The target was the bacterial UPF0234 protein AKJ09_07792.

Target sequence: MPSFDIVSKVQWNEVDNALNQSQKEIAQRFDFKDTGTELEKKDEGIDIRSSSEDRALAALTVFQEKLIKRKVSLKFIDPQDPKPTSKGGSRILVKVKEGIESDPARKIIASIKDSKLKVQASIQEAQVRVSGKNRDDLQKAIALVRGLDLGIELSFVNFRD

Starting minibinder sequence: EKRSNEGMRKFKSEEEMLQLILELLRFAMENDDLELLYEFVYQRIDQYGEESIDRFMRFFRRWAHKNGEYAYHSLIILRIAYDIHVELFV

The predicted pose of the binder on its target:
Amino acid sequence: MPSFDIVSKVQWNEVDNALNQSQKEIAQRFDFKDTGTELEKKDEGIDIRSSSEDRALAALTVFQEKLIKRKVSLKFIDPQDPKPTSKGGSRILVKVKEGIESDPARKIIASIKDSKLKVQASIQEAQVRVSGKNRDDLQKAIALVRGLDLGIELSFVNFRD
Amino acid sequence: EKRSNEGMRKFKSEEEMLQLILELLRFAMENDDLELLYEFVYQRIDQYGEESIDRFMRFFRRWAHKNGEYAYHSLIILRIAYDIHVELFV
């Protein structure tokens, strides 16, 4: 039976590329000289550190620019407020959001059911699977879901027969 | 008897900063010319001192985080404002 999955999944290789490009730009810009500005991927997200809040925020802007260039949606990131460090500098944690949470997933399913399209939708872990006999109905379901304003970045993958 | 720029302007309120944000966003969304946008931003902020521009950029960033539909244009304007700050004070 034809099907596809609705996912919210970050391409971590592109995030890594954006980090590398950010570090290269920061290393060559005179306004970051002697600020100790660094970006590092950690378990809890992307850690940005600098000698001051304004340079940490500037580094965040550089990272966001590289994400856009790499076509990584800014909806995947949630920059936290700058916080002081023990050495008088500043740090910004950038949380990375993946997967479809229960409330958005239920909204997707409800919208599909309300559409009367001949498809079935179910929550499977942090994604939604949509199946149906008619590929045209599947394409209509994709169009419907793209029109929803859920504040998350969605992709349509794993197309099956 | 005449000091055209004796003291640099300061933002009187968050409402004044928000009005500037909305003006800059309107211009950026209506025009695709980055050089024109740079000049437009420059004309609006070069009358403010360093601390006022820093305060504006921090306020704008917080506002943009809560107003995600403007994220792209907000980032462009924030980069331009930061570049102007560097040009003027760093």

Every structure and binding outcome described here was predicted by computation, and none was measured.

Step 1 made the mutations R79→L and Y82→A in the starting design, the first parent. Following these changes, the target was predicted to be bound far worse. In the parent's helix 4, R79 formed salt bridges with target E25 and E65, while Y82 hydrogen-bonded to target D31 and packed against D31 and A58. The variant could not be placed reliably on the target. Losing both polar groups and the aromatic ring was a plausible cause, although the two mutations could not be judged separately.

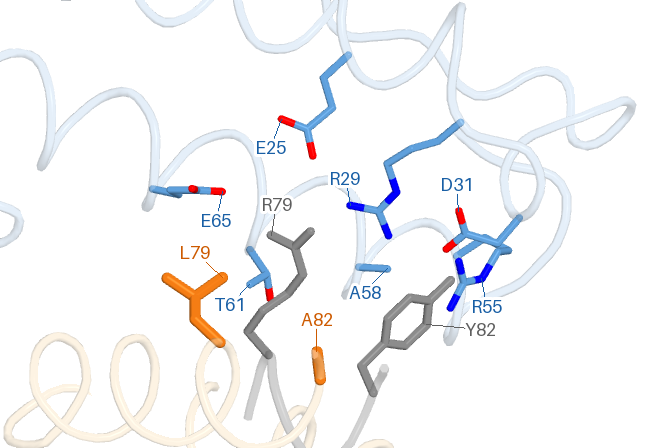
R79→L and Y82→A, with old side chains in gray, new ones in orange, and target residues including E25, D31 and E65 in blue. Only one of the repeated predictions is pictured each time, with dashes for its possible hydrogen bonds; the text goes by what most predictions agree on, which may be fewer bonds.

In step 2, the L75→V variant was compared with the parent, and its predicted binding was judged about equivalent. Leucine, on binder helix 4, lay against target T61, Q64 and E65. Valine kept the latter two and exchanged T61 for I68, while binder R61 lost its hydrogen bond to target Q64. The site apparently tolerated a shorter, branched side chain, but the parent was retained.

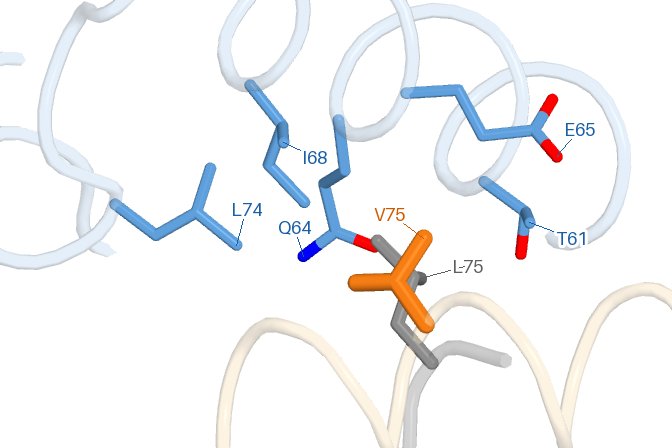
L75→V beside target T61, Q64, E65 and I68.

For step 3, modelling suggested that R61→F greatly hindered recognition of the target. From binder helix 3, the arginine had hydrogen-bonded to target T61, Q64 and the backbone of L57, and had rested against L57 and L60. With phenylalanine, no dependable binding arrangement emerged. An aromatic ring can cover leucines but cannot replace those hydrogen bonds, so the polar end of arginine probably mattered.

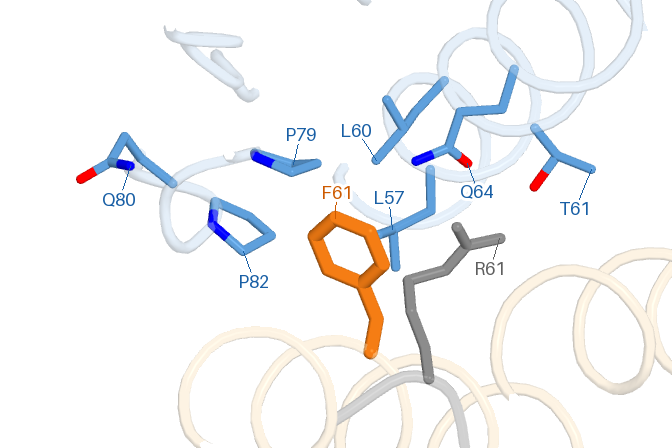
R61→F among target L57, L60, T61 and Q64.

Step 4 tried V90→K, and modelled binding dropped sharply. This residue ended the binder chain and only grazed target R55, whether as valine or lysine. Nearby, binder V86 lost its packing against target F30 and D31. A positive charge near R55 may have unsettled this end of the interface, though the contacts only partly explained so large a loss.

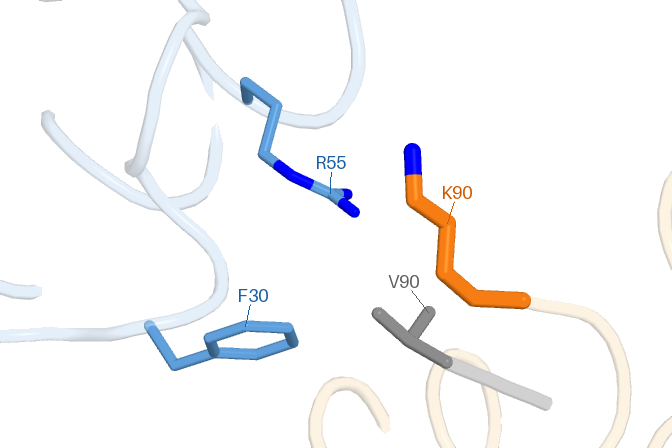
V90→K with target F30 and R55.

In step 5, the expected effect of R79→N with Y82→Q on affinity was detrimental. Asparagine hydrogen-bonded to target E65 in place of the arginine's salt bridges, and glutamine lay against target R29 instead of D31 and A58. The binder also shifted. Its R58 gave up a salt bridge with target E53 to rest on target D54, while its R61 traded hydrogen bonds to target L57 and T61 for a salt bridge with that same aspartate, close to the positive target R55. The new contacts apparently did not repay the losses.

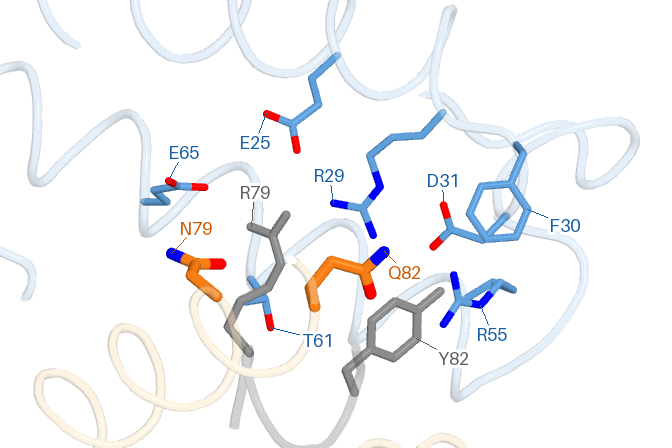
R79→N and Y82→Q facing target E25, R29, D31 and E65.

Following R79→T and Y82→S in step 6, the target was expected to be bound far more weakly than by the parent. No convincing complex was obtained. Both replacements could form hydrogen bonds, but they may have been too short to reach target E25, E65 and D31 as arginine and tyrosine had done.

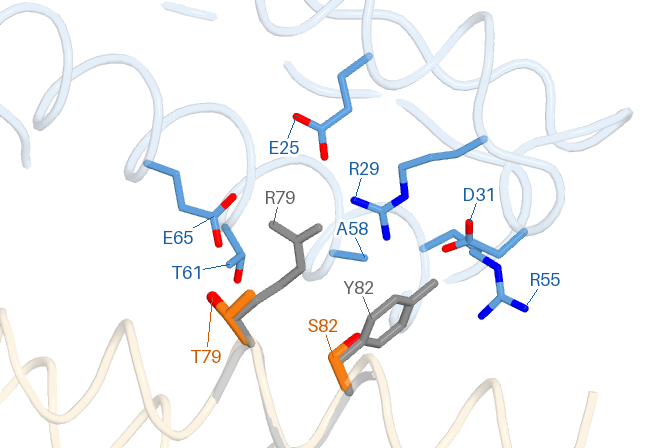
R79→T and Y82→S, laid onto the parent's pose, with target E25, R29, D31 and E65.

The step 7 variant, carrying Y72→L and Y82→E, was judged roughly equal to the parent in predicted binding. Leucine on binder helix 4 preserved the packing of Y72 against target I68. Glutamate gave up the contacts of Y82 with target D31 and A58 but formed a salt bridge with R29, and the binder shifted as in step 5. The new charge pairs may have offset the lost contacts. Neither mutation was carried forward.

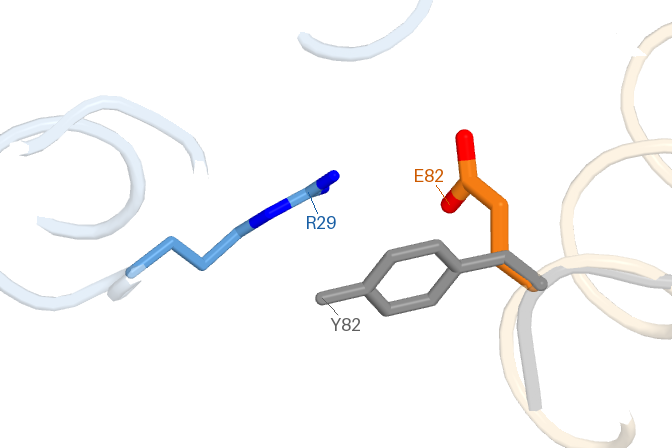
Y82→E beside target R29, with the parent laid onto the new pose.

In step 8, the calculations suggested that H65→F hindered recognition. The histidine, on binder helix 3, had hydrogen-bonded to target D78, whereas phenylalanine leaned on target P79. Because nothing else was mutated, the comparison suggested that a ring capable of hydrogen bonding suited this site better than a purely hydrophobic one.

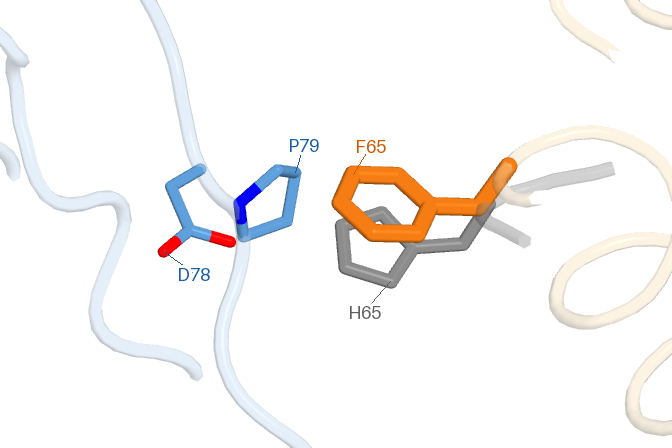
H65→F next to target D78 and P79.

Step 9 tried R61→K together with R79→K, and computed binding fell steeply. Both positive charges were conserved, yet the binder found no well-defined position. Lysine lacks the broad guanidinium group with which arginine engages several partners at once, as binder R61 had engaged target L57, T61 and Q64. Charge alone therefore seemed insufficient at one or both positions.

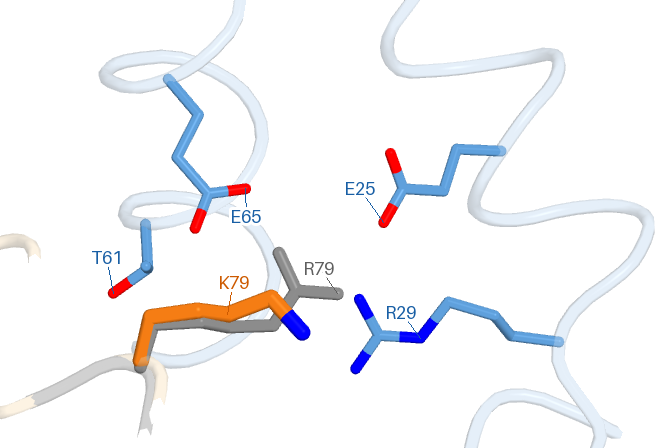
R79→K, superimposed on the parent's pose, with target E25, R29, T61 and E65.

In step 10, the predicted effect of G68→K with R79→N on affinity was beneficial. The glycine, in a binder loop, had made no lasting contact, but lysine reached the backbone of target P79 and hydrogen-bonded to it. Asparagine packed against target E65, giving up the arginine's salt bridges but also removing a positive charge from beside target R29. The binder shifted as in step 5, pairing its R61 with target D54. Either the added hydrogen bond or the relief of repulsion could have helped, and this variant became the parent.

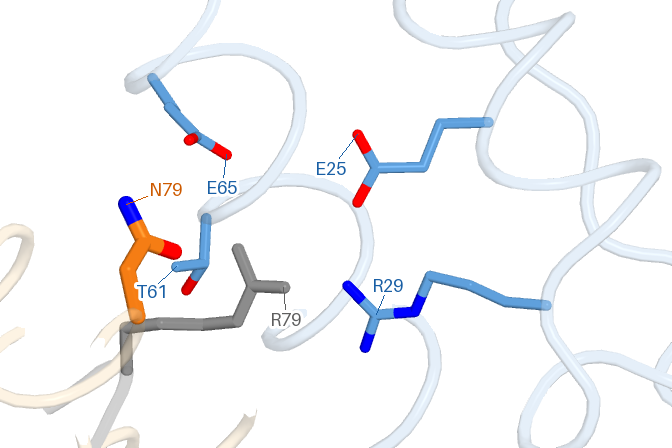
R79→N among target E25, R29, T61 and E65.

Following R62→N and Y82→N in step 11, the target was predicted to be bound far worse than by the new parent. In that parent, R62 on helix 3 only brushed target E53 and L57, whereas Y82 hydrogen-bonded to target R29 and lay against R29 and F30. The variant had no reliable placement. Loss of the tyrosine seemed the likelier cause, although the paired mutations left this uncertain.

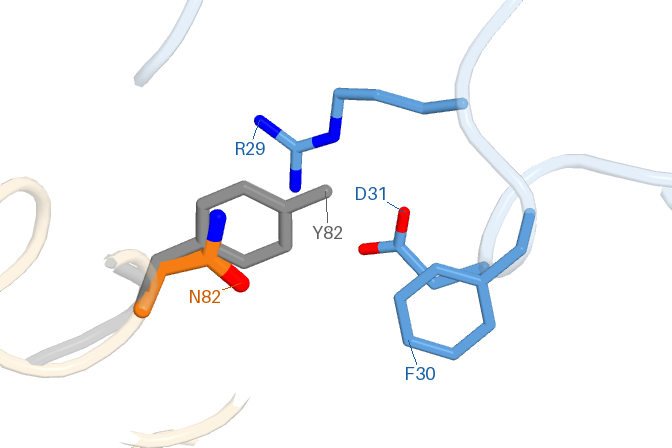
Y82→N, laid onto the parent's pose, near target R29, F30 and D31.

In step 12, the Y82→L variant was assessed against the parent, and its modelled binding was judged worse. Leucine scarcely reached target R29, and binder H65 lost a hydrogen bond to target D81. New packing of binder V86 against target F30 evidently did not compensate. Hydrophobic character alone thus appeared a poor substitute for the reach and hydroxyl group of tyrosine.

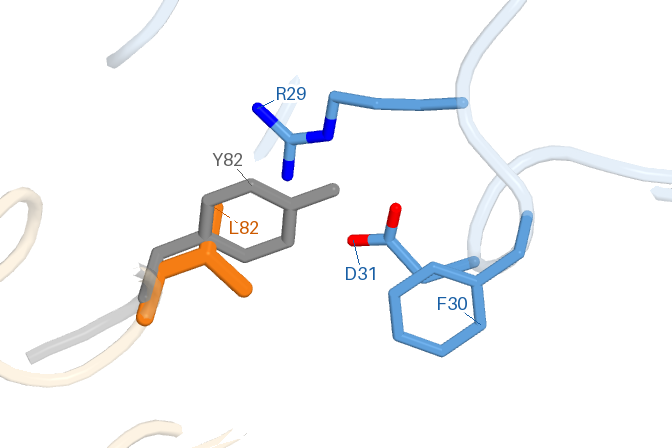
Y82→L with target R29, F30 and D31.

For step 13, modelling indicated that R61→N with L78→K severely hindered recognition. Binder R61 had formed the salt bridge with target D54 and packed against L57 and A58, while L78 on binder helix 4 had only skimmed target T61. No trustworthy complex resulted. Short, neutral asparagine could not reproduce the salt bridge, and the lysine may have added a penalty of its own.

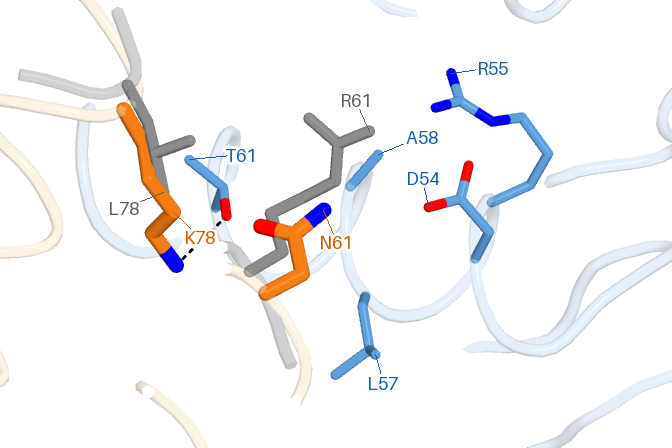
R61→N and L78→K opposite target D54, L57, A58 and T61.

Step 14 tried K68→A, and predicted binding dropped. Alanine could not make the lysine's hydrogen bond to the backbone of target P79 and had no persistent contact of its own, although binder H65 gained packing against target P82. This single mutation supported the inference that the lysine had contributed to the gain in step 10, and K68 was kept.

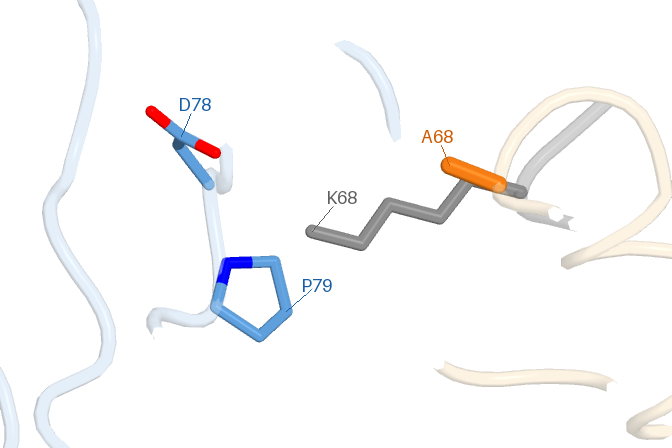
K68→A near target D78 and P79.

In step 15, the expected effect of R61→E with L78→E on affinity was strongly detrimental. The binder again lacked a credible position on the target. Reversing the charge at binder position 61 would have turned attraction to target D54 into repulsion, a likely cause, though the glutamate replacing L78 near target T61 could have shared responsibility.

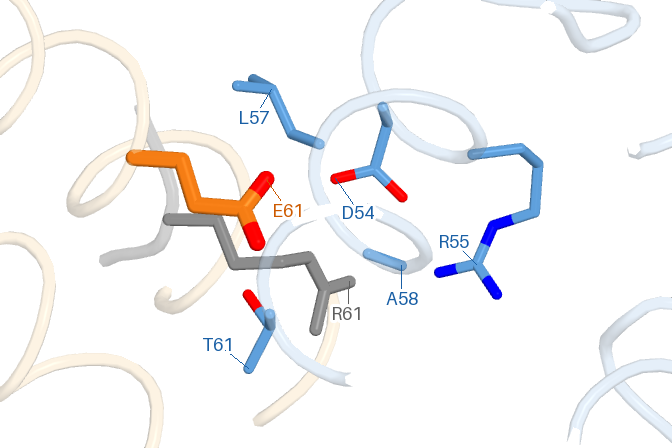
R61→E, superimposed on the parent's pose, with target D54, R55, L57 and A58.

Following L75→T in step 16, the target was predicted to be bound better than by the parent. Threonine kept the leucine's packing against target Q64, E65 and I68 and added a hydrogen bond to Q64. It no longer touched target T61, but binder L78 now settled against that residue. The similarly shaped valine had made little difference in step 2, which pointed to the hydroxyl group as the useful feature, although that comparison involved a different parent. The mutation was kept.

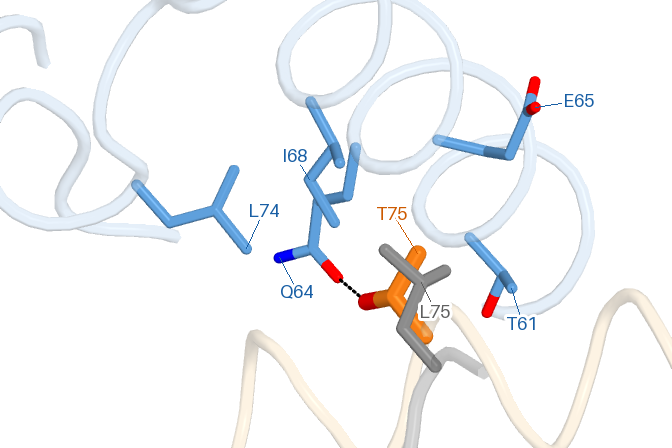
L75→T beside target T61, Q64, E65 and I68.

The best design of the series thus carried G68→K, L75→T and R79→N, and it ranked far above the starting design in predicted binding.

Its sequence: EKRSNEGMRKFKSEEEMLQLILELLRFAMENDDLELLYEFVYQRIDQYGEESIDRFMRFFRRWAHKNKEYAYHSTIILNIAYDIHVELFV

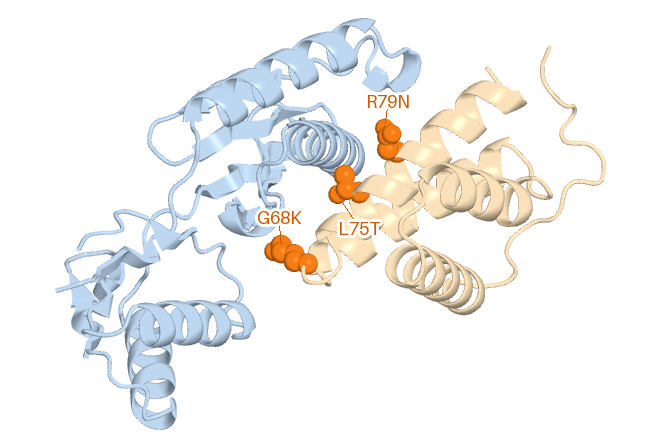
The whole final complex, with the target in pale blue, the binder in pale orange, and the side chains that differ from the start as orange spheres.

Overall, the predictions favored a binder whose helices 3 and 4, with the loop between them, combined packing with well-placed polar groups. On helix 3, they favored arginine at position 61, to pair with target D54 and lie across L57 and A58, and histidine at 65, to hydrogen-bond to target D81 and the backbone of Q80. In the loop, they favored lysine at 68, long enough to reach the backbone of target P79.

On helix 4, the preferred arrangement had a small hydroxyl-bearing residue at 75 for target Q64, with hydrophobic side chains at 72 and 78 against target I68 and T61. Asparagine at 79 was accommodated beside target E65, although its own benefit was never isolated. Tyrosine at 82 covered target R29 and F30, and glutamate was the only replacement there to appear in a variant that held level. The changes to avoid, according to the predictions, were replacing binder R61, putting lysine at position 90, and exchanging the hydrogen-bonding side chains at 65, 68 or 82 for purely nonpolar ones.